The target was a chitin-binding type-4 domain-containing protein from Agaricomycetes.

Target sequence: MFTKCFLITALAAIGASAHGVVTTPTPRGTGSTHKAACGAAVAKKLTDDLTGPIENSLAVVDSSTTDACNLLQCRGFTYADNKAKVQTYSVGDVVDFEIDLVAHHTGYANVSVIDLASNTAIERLFTWPVYADSTLGPSKWPKNDTEFSVTIPDVSSECATAGACAIQWFWYATENSQTYESCVDFVIG

Starting nanobody binder, numbered sequentially: QVQLVESGGGVVQAGGSLRLSCAASGSIFEIIAMAWYRQAPGNVRRLVAAIVTNDGTTNYEDSVRGRFTISRDNAENTVSLQMNSLKPEDTAIYYCNVYPLLSSGGLGYESWGQGTQVTVSS

Here is the predicted structure of the unmutated complex.
């Protein structure tokens, strides 16, 4: 039972923030490539609060922020910094996800296999037309907002090389116009 | 697909002003942020200014702060960059960039237009 989520929701309403991150499987994090591409201020903002929206980093961009900083893919976190976290899956594997959903602001969400070179979804694995519904109290929060499983589809031709694909959890909190992303690197093996 | 068209570049003497404009179009549900970058010869594109849609926060790289102003017209999905007190070091190709949500859901590509040349003569 997340007894403190109710208090965080009240504070987030004043601050206009919704917060969330994938905790399982192990998601991408920052590193030297991220810092070089995005600049120190952006990298620090995105690392100091892994649950925060990508819009917060836009307030601290500067001339160290280069065109290699792709905030719309995995918060700008890179495969190069996360090679040790690549999961090896087989087609048909059932993968359990856990989300730390710190504040509830109504929006929509999905989980997709992303082609990292083109930044496009090649398979939609899970969809929430309504996600983090702020009109519900904690006793009524759907369990599958924070605990769910996906089945690895046959993406063996697209995802046979580490660094080609990731699984991205995407949430747009329509209520406060904020964007959340976490990525899990994987390869079909 | 998001399409970006930059305009307003030109040749101007030091101390002068230019106003750049960028229009975004395509299957866009909402734009999260808009930005201007510039590319000097032999360099990567680097951020000049950004505006965040949800709270209107603006940010500027240090050398343009106080001289450049980024603004957005929500009704037309356009972003402008007013450039005053121009210096020769501002000479670059200027590109706009947007962070779009697509009408089909999810985030769009980070897109670049062709850019607009700004040349500041001494």

All structures and outcomes described here were computed from models of the interface, and none was measured.

## Candidate 1: N59D

Binder N59, in CDR2, lay against target A59 and hydrogen-bonded to the target backbone at A59 and V61. With N59D, the modelled interaction became much weaker, and the starting design remained the incumbent. No reliable pose emerged, possibly because aspartate cannot replace the amide as a hydrogen-bond donor.

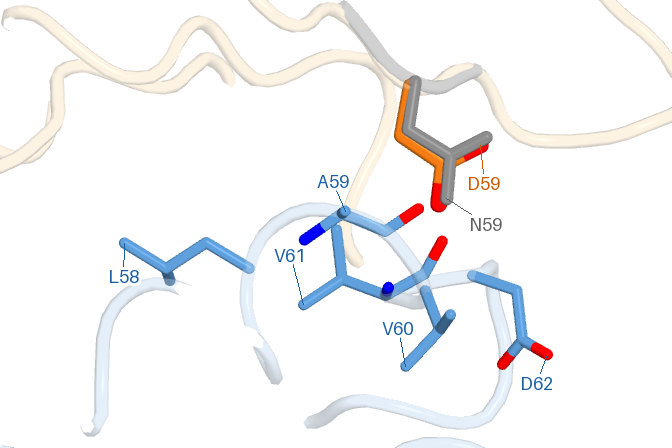
N59D overlaid on the earlier pose near target A59 and V61, with the old side chain gray, the new one orange and target residues blue. In every panel, a dashed line is a polar contact in that particular model; the text follows the consensus of the predictions, so the two can differ.

## Candidate 2: A33V and N54T

Binder A33 (CDR1) touched target L58, while N54 (CDR2) contacted target S177 and hydrogen-bonded to its backbone. Together, A33V and N54T greatly weakened the modelled interaction. The binder could not be placed confidently; either branched side chain may have fitted poorly.

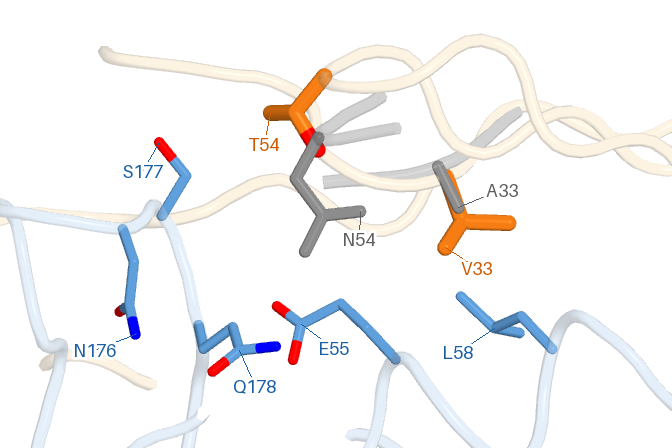
A33V and N54T overlaid on the earlier pose near target L58 and S177.

## Candidate 3: L101R

L101R replaced a CDR3 leucine resting on target F170 and Y172. The modelled interaction got weaker. The pose was uncertain, but a charged side chain probably suited this aromatic patch less than a hydrocarbon did.

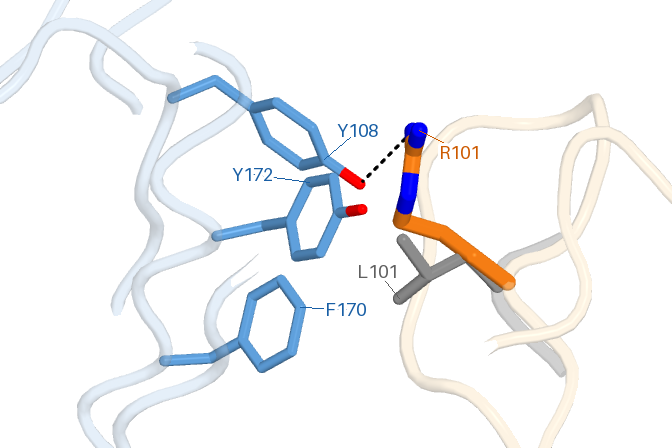
L101R beside target F170 and Y172.

## Candidate 4: L101I

L101I exchanged the same leucine, on target F170 and Y172, for its isomer. This strengthened the modelled interaction, and the candidate became the incumbent. I101 retained only the Y172 contact; binder R46 gained target T66, and binder E30 lost its hydrogen bond to Y172. Branching nearer the backbone may have fitted better, although the contacts did not explain the gain.

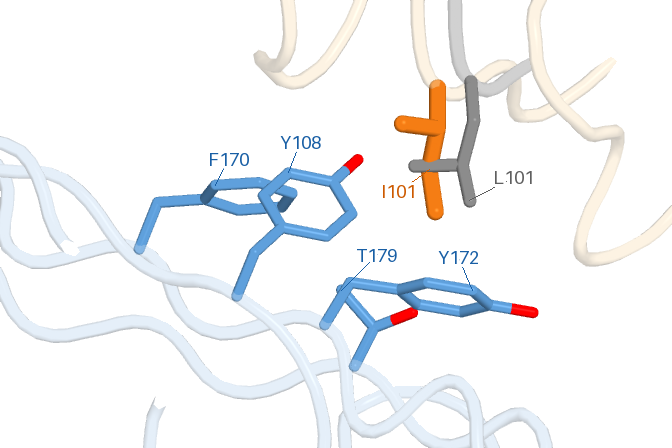
L101I beside target F170 and Y172.

## Candidate 5: V52T

Binder V52, in CDR2, sat against E55, L58 and A59 of a target helix. V52T left the modelled interaction far weaker. Threonine kept only L58, and binder N54 lost its hydrogen bond to target S177. A hydroxyl in place of a methyl was probably costly against this largely nonpolar surface.

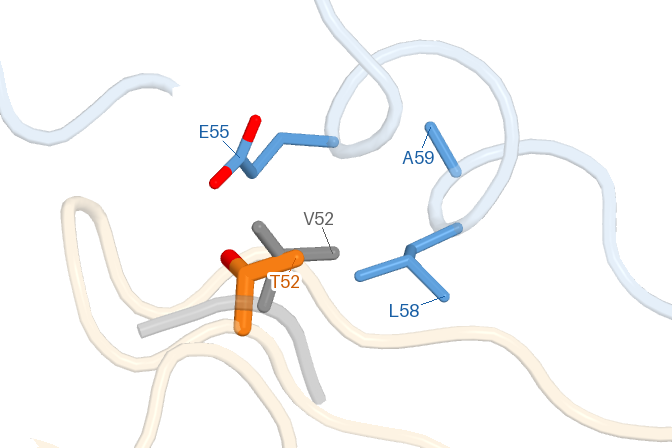
V52T facing target E55, L58 and A59.

## Candidate 6: E110Q

E110Q neutralized a CDR3 glutamate that only grazed target C69 and N70. The modelled interaction grew stronger, and the mutation was kept. Q110 settled against target N70 and L72, and the backbone of binder R45 gained a hydrogen bond to target D67. Removing a negative charge near that aspartate may have eased the approach.

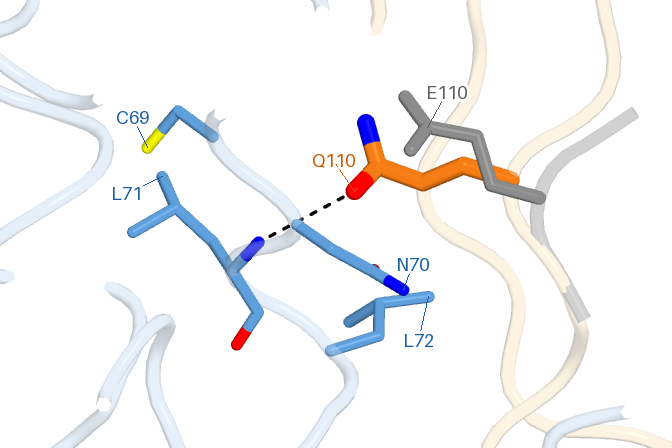
E110Q near target C69, N70 and L72.

## Candidate 7: V52P

V52P put proline where valine contacted target E55, L58 and A59. A weaker modelled interaction resulted. Proline merely brushed L58, and the hydrogen bond from binder N54 to target S177 disappeared. The ring likely covered the helix poorly or constrained CDR2.

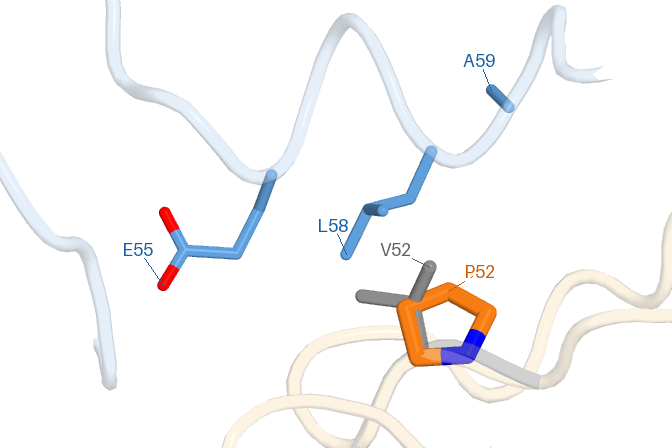
V52P facing target E55, L58 and A59.

## Candidate 8: V52L

V52L lengthened the binder side chain lying on target E55, L58 and A59. The modelled interaction was essentially unchanged, so valine stayed. Leucine held L58 and A59 but not E55. Binder N54 lost its bond to target S177, perhaps offset by new contacts from binder Y37 and Q110 to target T66 and C69, respectively.

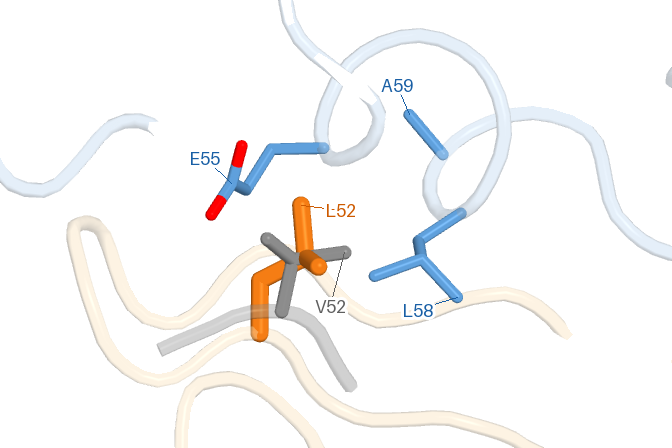
V52L facing target E55, L58 and A59.

## Candidate 9: E30R and V52I

E30R changed a CDR1 residue that skimmed target Y172, and V52I enlarged the valine on target E55, L58 and A59. The pair made the modelled interaction stronger and entered the incumbent. R30 lay against Y172 and hydrogen-bonded to it, while I52 preserved the helix contacts. Arginine's reach, isoleucine's bulk or both may have helped.

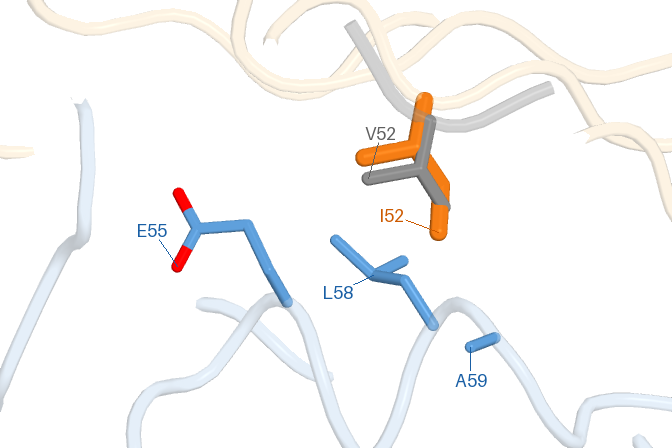
V52I facing target E55, L58 and A59.

## Candidate 10: L107I

Binder L107, in CDR3, contacted target L72, F170 and E181. After L107I, the modelled interaction was much weaker. Isoleucine lost E181, and binder F29, I32 and Q110 lost contacts with target Y172, T179 and L71, respectively. The altered branching may have shifted the loops in this background.

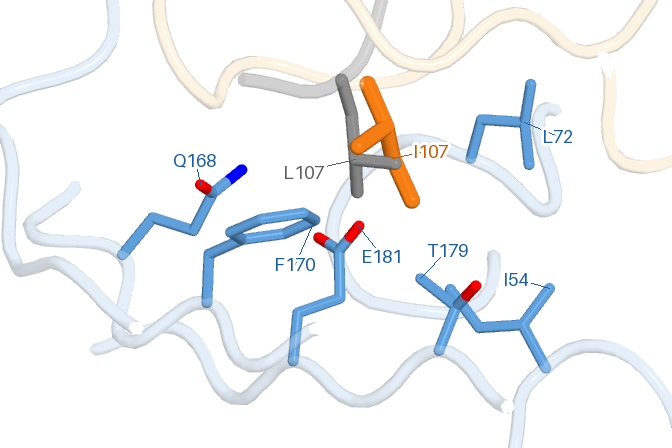
L107I among target L72, F170 and E181.

## Candidate 11: R30I and Y99V

R30I replaced the arginine bonded to target Y172, and Y99V shortened a CDR3 tyrosine spanning target L58, L71 and L72. The modelled interaction weakened sharply. I30 touched Y172 without a hydrogen bond, and V99 reached only L72. Uncovering the leucine patch was a plausible cost, though neither mutation was tested alone.

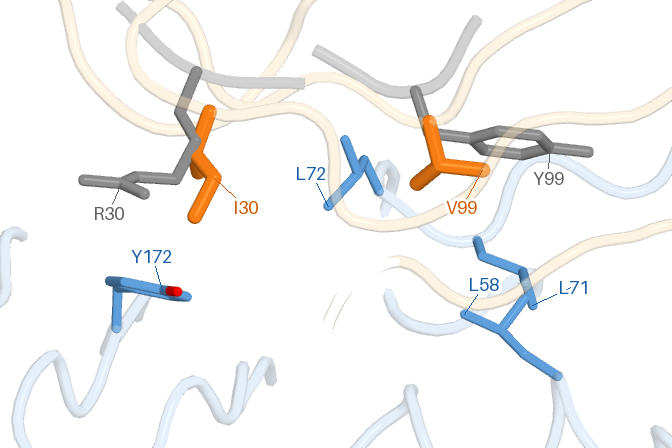
R30I and Y99V with target Y172, L58, L71 and L72.

## Candidate 12: T58I

Binder T58, in CDR2, made no stable contact with the target. T58I gave a far weaker modelled interaction. Isoleucine made none either; binder T57 gained target A59, while binder I32 lost target T179 and Q110 lost its bond to target L71. These indirect changes offered no clear explanation.

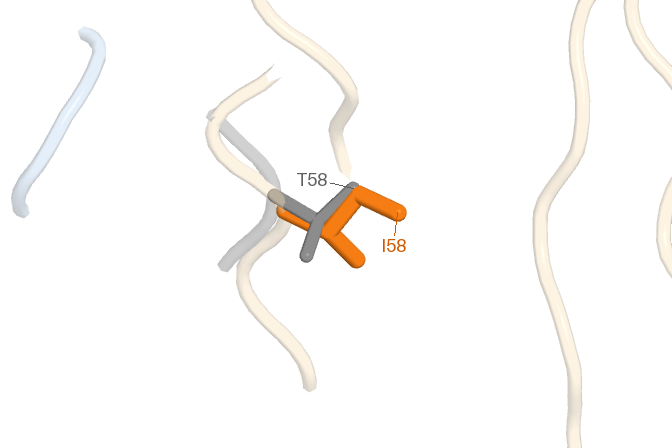
T58I, with no target residue close enough to draw.

## Candidate 13: R30E, I101L and Q110E

R30E, I101L and Q110E restored starting residues. Binder R30 had bonded to target Y172, I101 had touched target F170 and Y172, and Q110 had engaged target N70 and the L71 backbone. The modelled interaction became much weaker. E30 still hydrogen-bonded to Y172 and L101 touched both rings, but E110 made only glancing contacts. The returning charge at 110 may have contributed, although its effect was not isolated here.

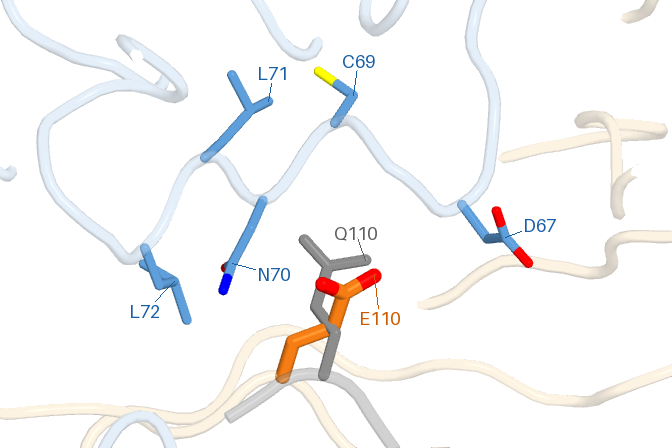
Q110E near target D67, N70 and L71.

## Candidate 14: D55S

D55S removed a CDR2 charge that had no persistent target partner. The strength of the modelled interaction stayed about level, and the incumbent stood. Serine also found no partner, suggesting that this side chain mattered little.

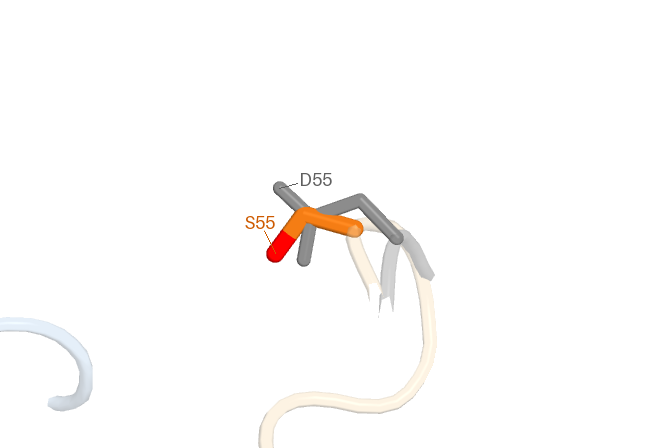
D55S, with no target residue near enough to show.

## Candidate 15: T58I, P100A and L107I

This candidate combined T58I, at a position without steady target contact, P100A, at a CDR3 proline grazing target L72, and L107I, at the leucine on target L72, F170 and E181. The modelled interaction got stronger, and all three were carried forward.

I58 still lacked a partner, A100 still grazed L72, and I107 kept only F170. Binder Y99 gained a hydrogen bond to the target L71 backbone, and binder I32 and T57 reached target L72 and A59, respectively. Losses included the bond from binder R30 to target Y172. Since T58I and L107I had each been harmful alone, removing proline may have let CDR3 settle differently, but P100A was never tested separately.

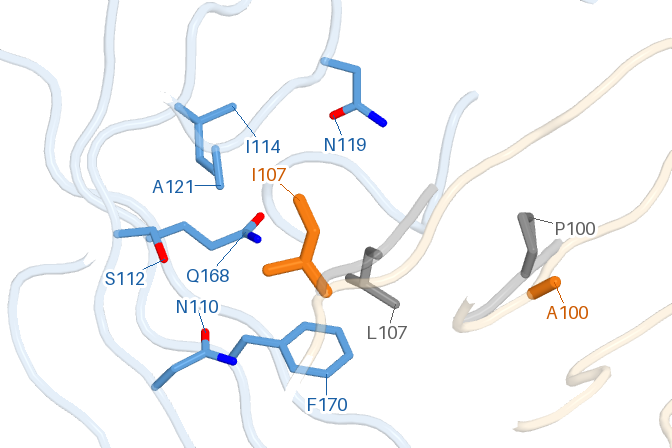
L107I and P100A, with target N119, A121 and F170.

## Candidate 16: G108T

G108T added a side chain to a CDR3 glycine lying lightly against target L72, N119 and F170. The modelled interaction turned far weaker. T108 contacted L72 and F170 and hydrogen-bonded to target L72, N119 and E181. However, binder Y99 and G106 lost their bonds to target L71 and Y108, and binder I107 left F170. Threonine probably made its contacts by displacing the surrounding loop.

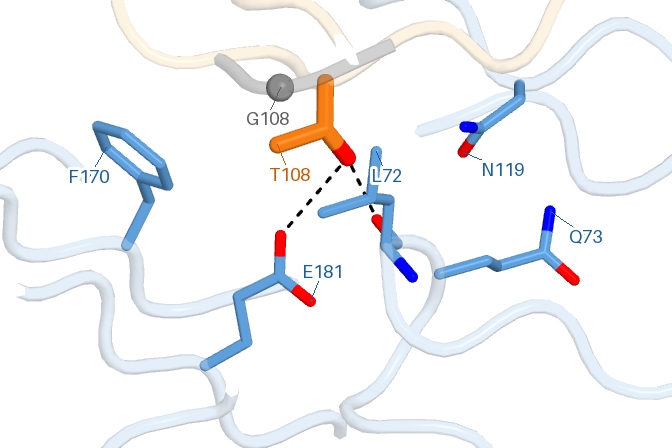
G108T among target L72, N119, F170 and E181.

## Final design and the target's preferences

Candidate 15 was best overall, with a much stronger modelled interaction than the starting design. It carried E30R, V52I, T58I, P100A, L101I, L107I and E110Q.

Final sequence: QVQLVESGGGVVQAGGSLRLSCAASGSIFRIIAMAWYRQAPGNVRRLVAAIITNDGTINYEDSVRGRFTISRDNAENTVSLQMNSLKPEDTAIYYCNVYAILSSGGIGYQSWGQGTQVTVSS

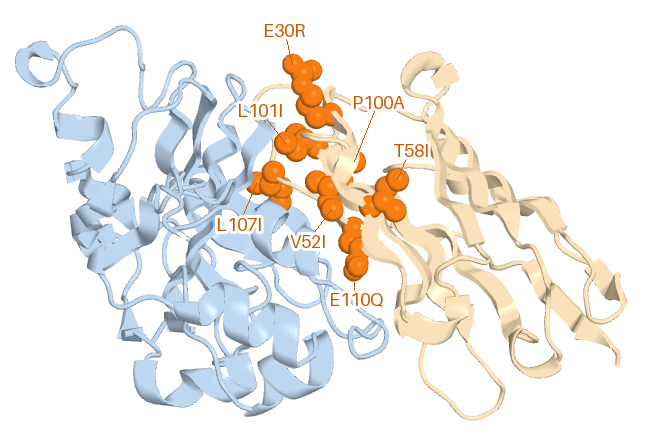
The final complex, with the target pale blue, the binder pale orange and the mutated side chains as orange spheres.

The predictions favored nonpolar coverage of the target's helix and aromatic patch. On the binder, this meant an aliphatic residue at 52 against target E55, L58 and A59, tyrosine at 99 across target L58, L71 and L72, and isoleucine at 101 on target F170 and Y172. Around these, they favored neutral amides at binder 59 and 110, bonded to the target backbone, and arginine at 30 alongside I52. Binder framework residues 44 to 47 lay along the target loop from V61 to D67, including a salt bridge from R45 to D67, but were never varied.

The predictions disfavored acidic residues at binder 59 and 110, arginine at 101, threonine or proline at 52, and threonine in place of G108, as well as A33V with N54T and R30I with Y99V. Isoleucines at 58 and 107 were favored only when introduced together with P100A.